# Mutants of a nanobody designed against a Lachnospiraceae ubiquitin-like protein

The target was a ubiquitin-like domain-containing protein from Lachnospiraceae, possibly represented by only one domain. Its site comprised a β-strand, a neighbouring helix and adjoining loops.

Target sequence: MIVLTICTEYNNGKIDVSVKPEQRIRDVLDILNDNSALTLEVPPEGISVRSWRQKTYVNPYLTFKQAGIRHGDRLTVM

Starting nanobody (VHH) sequence: EVQLVESGGGLVKPGGSLRLSCAASGFTISNIEMAWFRQAPGKEREFVSKIDPSDDIDYADSVKGRFTISRDNAKNSLYLQMNSLRAEDTAVYYCARIITASGSELAIWGQGTLVTVSS

Predicted starting complex, target first:
């Protein structure tokens, strides 16, 4: 289990969330949105995810492990 | 905006009591799974207590009989009454919303409130 901070700049969303490294980034974002925990205001195919530590965009169809996301990382969704 | 804000932490002597509060905003806590976890320095975050959507309650063995979880739907707040505190209860206490979907479980965390139990 790893803990991440996930931010959305367009509505100032910010949450700390525990995820499993084996979960796909996109699946977690959909669950958060479907449960009103983080509001996504872009179409699903238009989602961009940026890692603060890696200073780059990550492919949201990868798992957190495949994308090299670590405990304590901050991601911005746009 | 979804937020969980814990309060009520502080310094207390062994045997003392504290009441933690968690104010939720951006969602309604009724009919959802809420929990308290804690994290001592250098340790992993550990389960303390939870209340499920049907108001069934569970406690870690280490706190049973001393801690009581509750929620106040009118105030949209979760509480943890902690009695008979011990030095090993020293930790940052986190309020969490638990989301279970399609075999996956996520925890959304507050920022934490520090509880120190010390002579």
């Amino acid at each position: 289990m790893i803990v991440l901070t996930i931010c959305t700049e367009y509505n100032n969303g910010k949450i700390d969330v525990s995820v499993k490294p084996e979960q796909r980034i996109r699946d977690v974002l959909d669950i958060l949105n479907d449960n009103s925990a983080l509001t996504l205001e872009v179409p699903p195919e238009g989602i961009s995810v940026r890692s603060w530590r890696q200073k780059t965009y990550v492919n949201p169809y990868l798992t957190f492990k495949q994308a090299g996301i670590r405990h304590g990382d901050r991601l911005t969704v746009m | 905006e979804v937020q969980l804000v814990e309060s009520g932490g502080g310094l207390v002597k062994p045997g003392g009591s504290l009441r933690l509060s968690c104010a939720a905003s951006g969602f309604t806590i009724s009919n959802i799974e809420m929990a308290w976890f804690r994290q001592a320095p250098g340790k992993e975050r550990e389960f303390v207590s939870k209340i499920d959507p049907s108001d069934d309650i569970d406690y870690a063995d280490s706190v049973k009989g001393r801690f009581t979880i509750s929620r106040d739907n009118a105030k949209n707040s979760l509480y943890l009454q902690m009695n008979s505190l011990r030095a090993e209860d020293t930790a940052v206490y986190y309020c969490a919303r638990i989301i279970t979907a399609s075999g996956s479980e996520l925890a959304i965390w507050g920022q934490g409130t520090l509880v120190t139990v010390s002579s």

All structures were computed, and every binding outcome was inferred from them without measurement. Residues were numbered sequentially along each chain, not by an antibody scheme.

The starting binder engaged mainly through its CDR3 loop. Its Ala107 and framework Trp109 paired backbones with target Ser18 and Asp16, while its Leu106 and Ile108 met hydrophobic residues of the strand and helix. All mutations were in the binder, and each mutant was compared with the parent, the best design so far.

## Asparagine in place of Ser104, valine in place of Leu106

Predicted affinity after these CDR3 mutations was reduced. Asn104 kept the hydrogen bond to target Gln23 and added packing there and on Ile31. Val106 traded target Val19 and Leu32 for Val17, and packing on target Ile15 was lost elsewhere. The losses may have outweighed the gains.

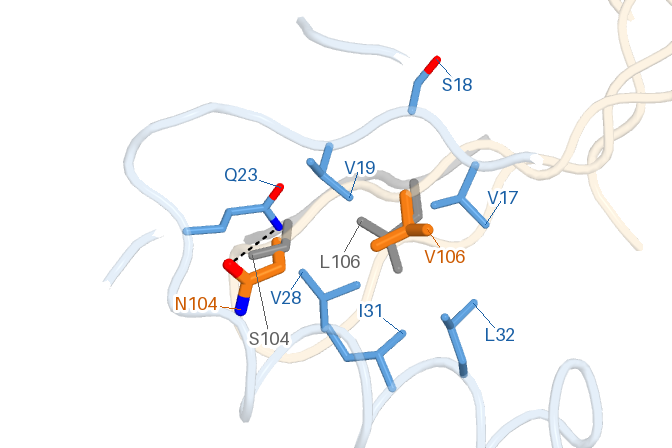
Binder Asn104 and Val106 (orange, old side chains gray) beside target Gln23, Val28 and Ile31 (blue). The close-ups each come from a single predicted structure, whose polar contacts are dashed; a bond that most other predictions lack is treated as absent in the text.

## Tryptophan in place of Ile99, serine in place of Ala107

This CDR3 pair sharply lowered predicted affinity. Ile99 had rested against target Asn35, and Ala107 had paired with target Ser18. The mutant could not be placed reliably, leaving the cause unresolved.

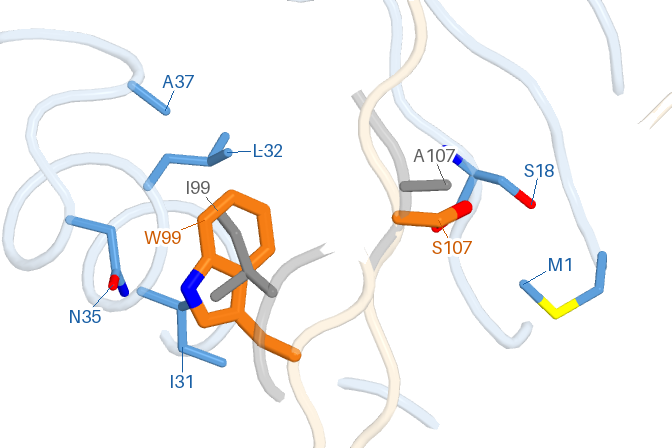
Binder Trp99 and Ser107 with target Ser18 and Asn35.

## Threonine in place of Ile108

With this CDR3 mutation, the predicted verdict was severe impairment. Ile108 had contacted target Ile15, Val17, Leu32 and Ala37, whereas the mutant had no dependable binding mode. A smaller, polar side chain probably suited this hydrophobic patch poorly.

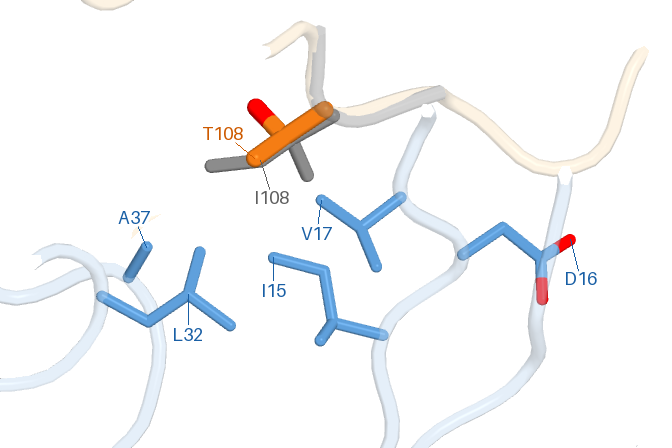
Binder Thr108 with target Ile15, Val17, Leu32 and Ala37.

## Asparagine in place of Leu106, leucine in place of Ile108

After these mutations, predicted affinity was far lower, and the binder's placement was uncertain. Leu106 had nestled among target Val19, Val28, Ile31 and Leu32. Burying an amide there was plausibly costly, although reshaping position 108 may also have mattered.

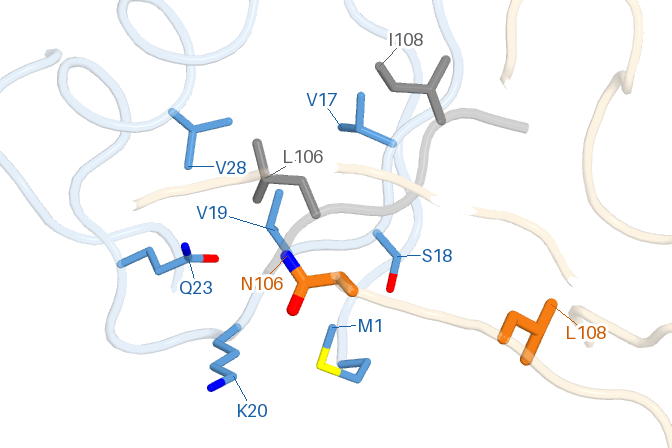
Binder Asn106 and Leu108 with target Val17, Val19 and Val28.

## Serine in place of Ile99, valine in place of Leu106

This mutant's modelled binding fell far short of the parent's, and no reliable complex emerged. Both mutations shortened side chains that had touched the target helix, possibly removing too much packing.

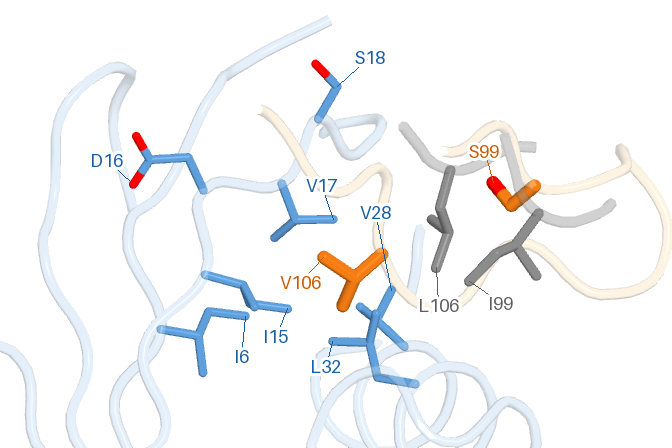
Binder Ser99 and Val106, laid onto the parent's pose, with target Val17, Val28 and Leu32.

## Isoleucine in place of Ala107

Predicted affinity after this mutation was greatly improved. Ile107 retained the backbone hydrogen bond with target Ser18 and added packing against Met1 and Ser18. Its β-branched side chain, a shape that favors strands, probably covered surface that alanine could not reach. This mutant became the parent.

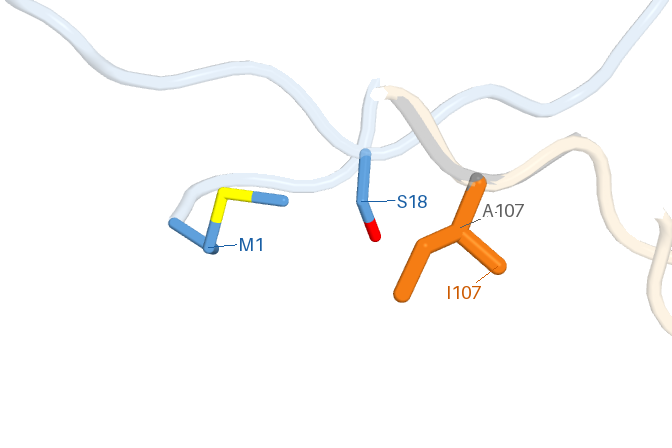
Binder Ile107 with target Met1 and Ser18.

## Tyrosine in place of Arg97, arginine in place of Ile107

These CDR3 mutations greatly lowered computed affinity. Tyr97 still hydrogen-bonded to the backbone of target Asn35. Arg107 kept the target Met1 contact and Ser18 backbone bond but no longer packed against Ser18. Contacts with target Val19 and Ala37 also disappeared, suggesting a wider disturbance of the loop.

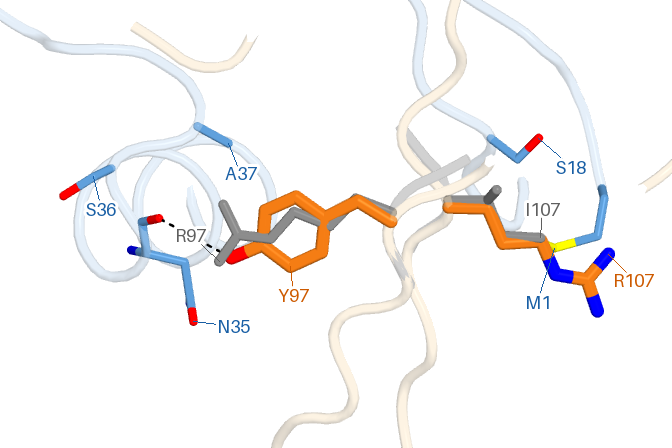
Binder Tyr97 and Arg107 with target Met1, Ser18 and Asn35.

## Leucine in place of Gly26, threonine in place of Arg97

The predicted result was a large impairment of binding. In CDR1, Leu26 only grazed target Ser36, as glycine had. Thr97 lost the bond to target Asn35, and binder Ile108 exchanged target Val17 and Ala37 for Leu32. New packing by binder Phe27 on target Ser36 and Ala37 apparently did not compensate.

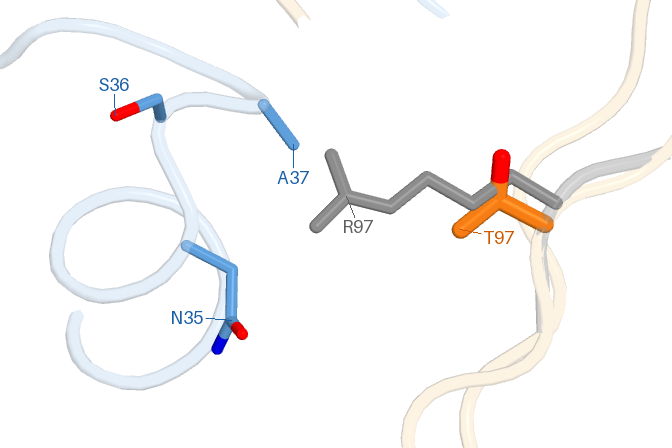
Binder Thr97 with target Asn35, Ser36 and Ala37.

## Phenylalanine in place of Leu106, glutamine in place of Ile107

After these mutations, expected affinity was far lower, with no trustworthy pose. Phenylalanine may have crowded leucine's hydrophobic site, or glutamine may have packed poorly against target Met1; the effects were not separated.

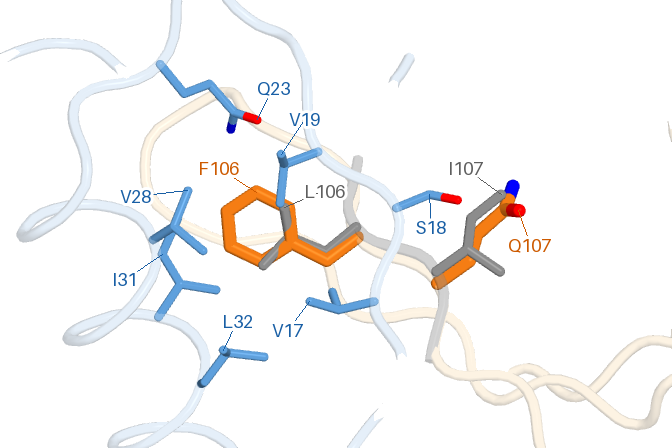
Binder Phe106 and Gln107, laid onto the parent's pose, with target Ser18, Val28 and Ile31.

## Serine in place of Ala101

This mutant's predicted binding paralleled the parent's. In CDR3, serine touched target Ile31 as alanine had, so the added hydroxyl seemed tolerated. It was not retained.

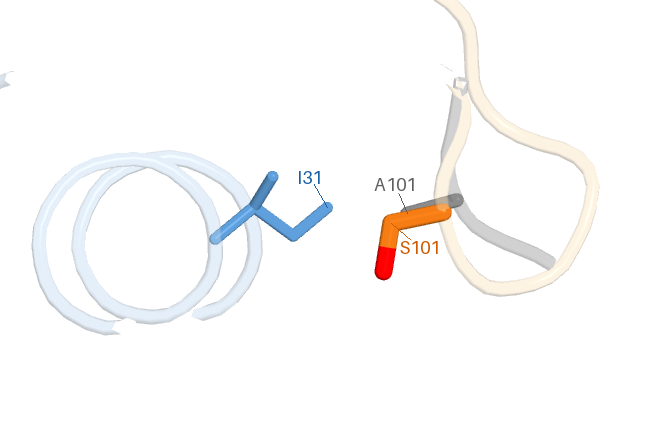
Binder Ser101 with target Ile31.

## Leucine in place of Arg97

Computed affinity after this mutation was greatly reduced. Leucine's side chain could not replace arginine's hydrogen bond to the backbone of target Asn35. Binder Leu106 and Ile108 also lost target Val19 and Ala37, respectively, suggesting that Arg97 helped seat the loop.

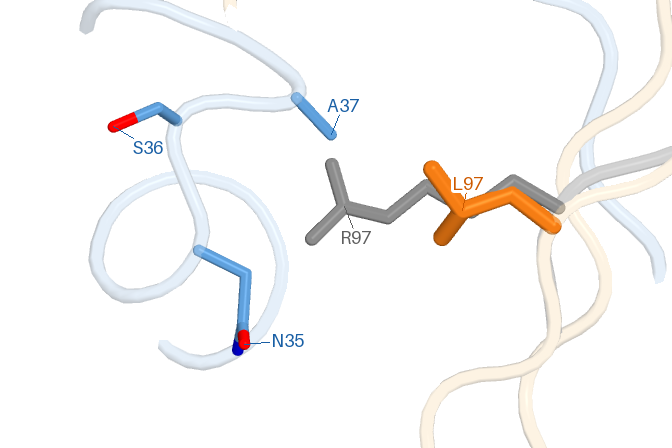
Binder Leu97 with target Asn35, Ser36 and Ala37.

## Threonine in place of Gly26

This mutation left predicted affinity essentially unchanged. Position 26 still only brushed target Ser36. The binder's N-terminus gained contacts with target Asn12, Ile15 and Ala37 while its Val2 lost Ala37, with no evident net benefit.

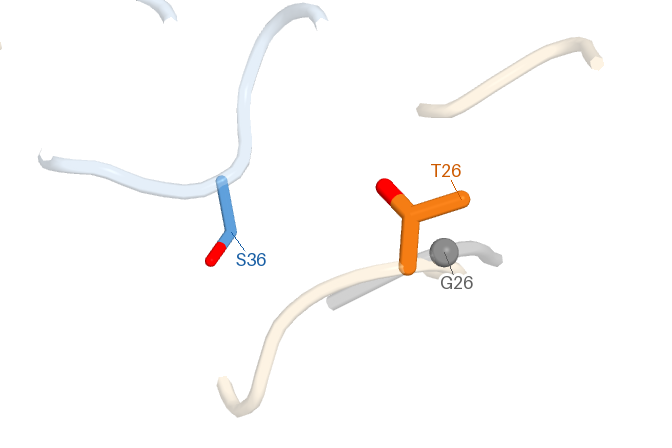
Binder Thr26 with target Ser36.

## Isoleucine in place of Thr100, serine in place of Ala101

With this CDR3 pair, the predicted verdict was no appreciable change. Neither residue at position 100 steadily engaged the target, and Ser101 preserved the contact with target Ile31.

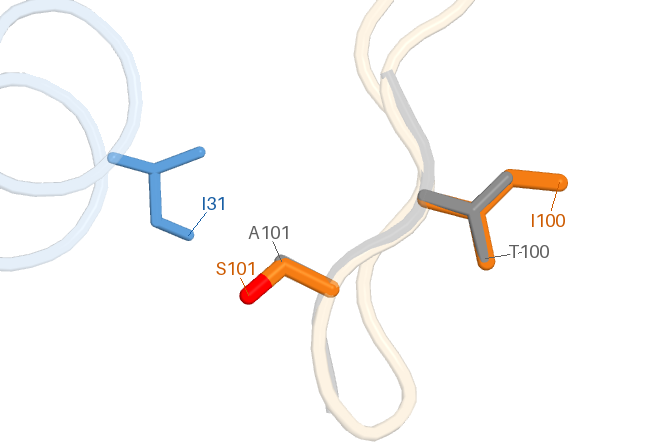
Binder Ile100 and Ser101 with target Ile31.

## Asparagine in place of Ser54

After this CDR2 mutation, modelled affinity was about the same. Neither side chain made lasting contact with the target.

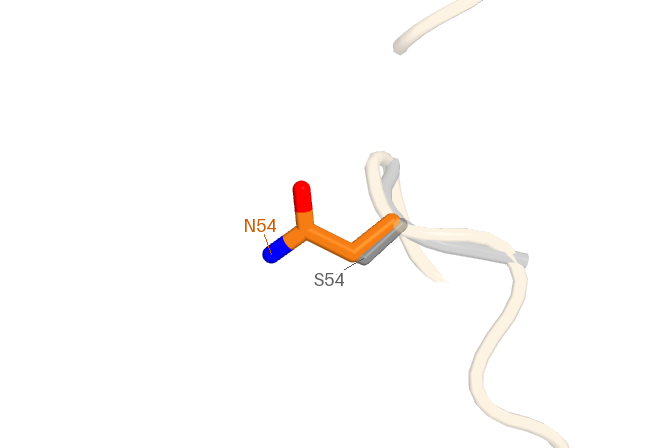
Binder Asn54, with no target residue close enough to draw.

## Glutamate in place of Gly103, leucine in place of Ile107

This CDR3 mutant underperformed the parent in predicted binding. Gly103 had skimmed target Lys20, but glutamate formed no steady salt bridge. Leu107 kept its target Ser18 contacts but lost Met1. Either that loss or the removal of a flexible glycine could have been responsible.

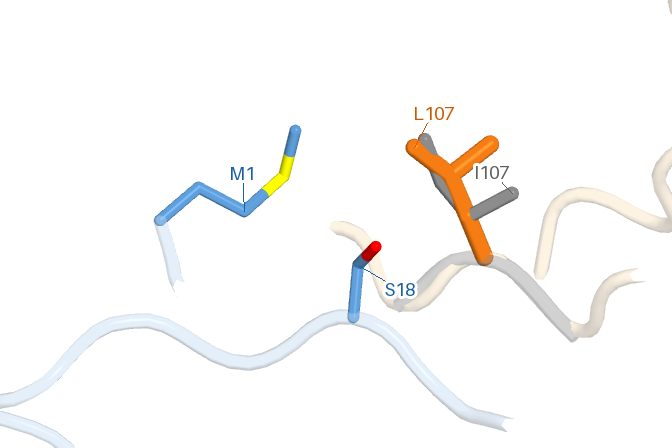
Binder Leu107 with target Met1 and Ser18.

## Valine in place of Ile99, methionine in place of Leu106

Predicted affinity after these mutations was reduced. Val99 still met target Asn35, Met106 retained leucine's partners, and binder Ile108 gained target Leu32. The contacts did not explain the decline.

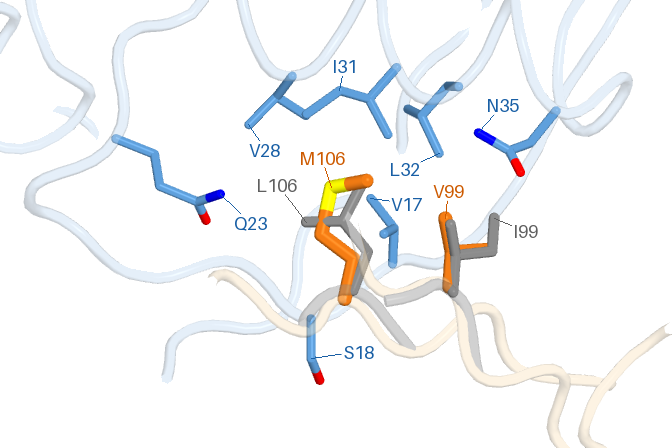
Binder Val99 and Met106 with target Val28, Ile31, Leu32 and Asn35.

## Glutamine in place of Ser104, valine in place of Leu106

This pair raised predicted affinity and was carried forward. Gln104 kept the hydrogen bond to target Gln23 and reached Ile31, while binder Glu105 gained a backbone hydrogen bond to that same Gln23. Val106 traded target Val19 and Leu32 for Val17, and binder Ile108 switched from Val17 to Leu32.

Val106 had fared worse alongside Asn104, so glutamine's extra length may have helped. That mutant also lacked Ile107, however, so no single mutation could be credited.

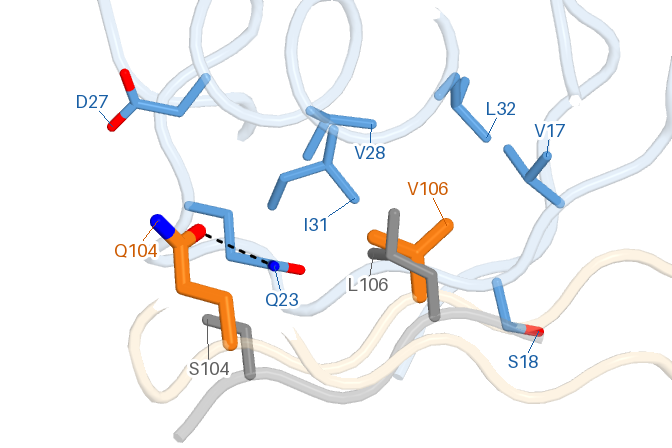
Binder Gln104 and Val106 with target Val17, Gln23, Val28 and Ile31.

## Leucine in place of Glu33

With this CDR1 mutation, the prediction was essentially no change in binding from the new parent. It removed a charge at a position lacking steady target contact before or after.

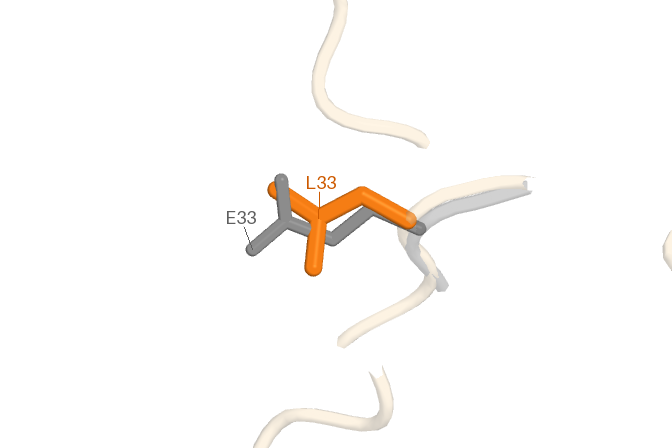
Binder Leu33, with no target residue near enough to show.

## Leucine in place of Ile57

After this CDR2 mutation, expected affinity was about the same. Neither isomer engaged the target consistently.

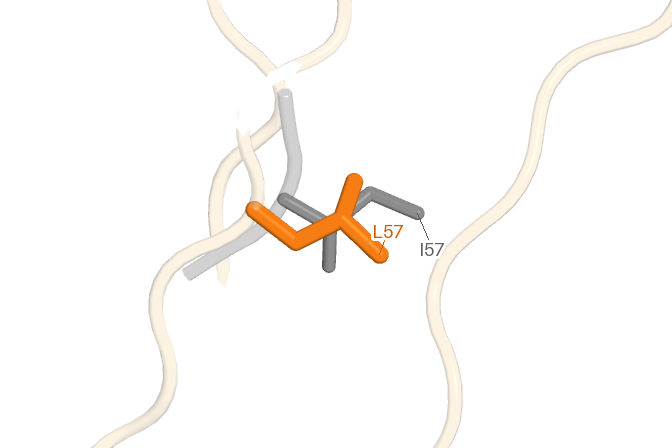
Binder Leu57, with no target residue within drawing distance.

## The final design and the target's preferences

The best design carried glutamine in place of Ser104, valine in place of Leu106 and isoleucine in place of Ala107. Its predicted binding was far better than the starting design's, and its interface was modelled with confidence.

Final sequence: EVQLVESGGGLVKPGGSLRLSCAASGFTISNIEMAWFRQAPGKEREFVSKIDPSDDIDYADSVKGRFTISRDNAKNSLYLQMNSLRAEDTAVYYCARIITASGQEVIIWGQGTLVTVSS

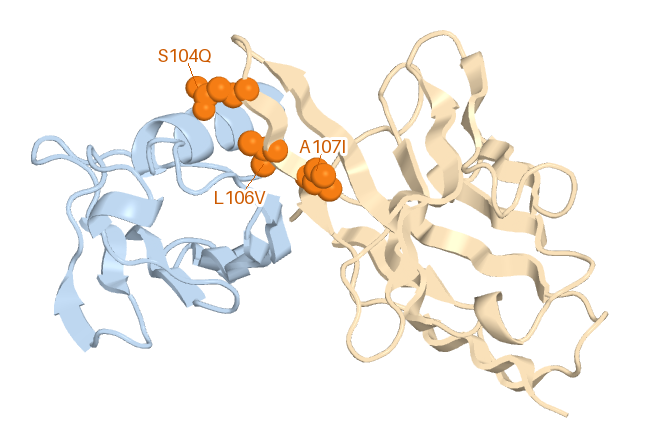
The final complex, with the target pale blue, the binder pale orange and the mutated side chains as orange spheres.

The predictions favored a binder that paired with the target strand through the backbones of Ile107 and Trp109, with isoleucine also reaching target Met1. They favored branched aliphatic side chains at binder positions 106 and 108, covering target Val17, Val28, Ile31, Leu32 and Ala37. Hydrogen bonds flanked this patch: binder Arg97 reached the backbone of target Asn35, and binder Gln104, favored together with Val106, reached target Gln23. Binder Ile99 and a small residue at 101 lay against the helix.

The predictions argued most directly against threonine at 108 and leucine at 97. Other replacements of Arg97, every replacement of Ile99 or Ile107, and asparagine, phenylalanine or methionine at 106 also fared poorly, though only double mutants tested them. Mutations at the peripheral binder positions 26, 33, 54, 57 and 100 offered no predicted gain.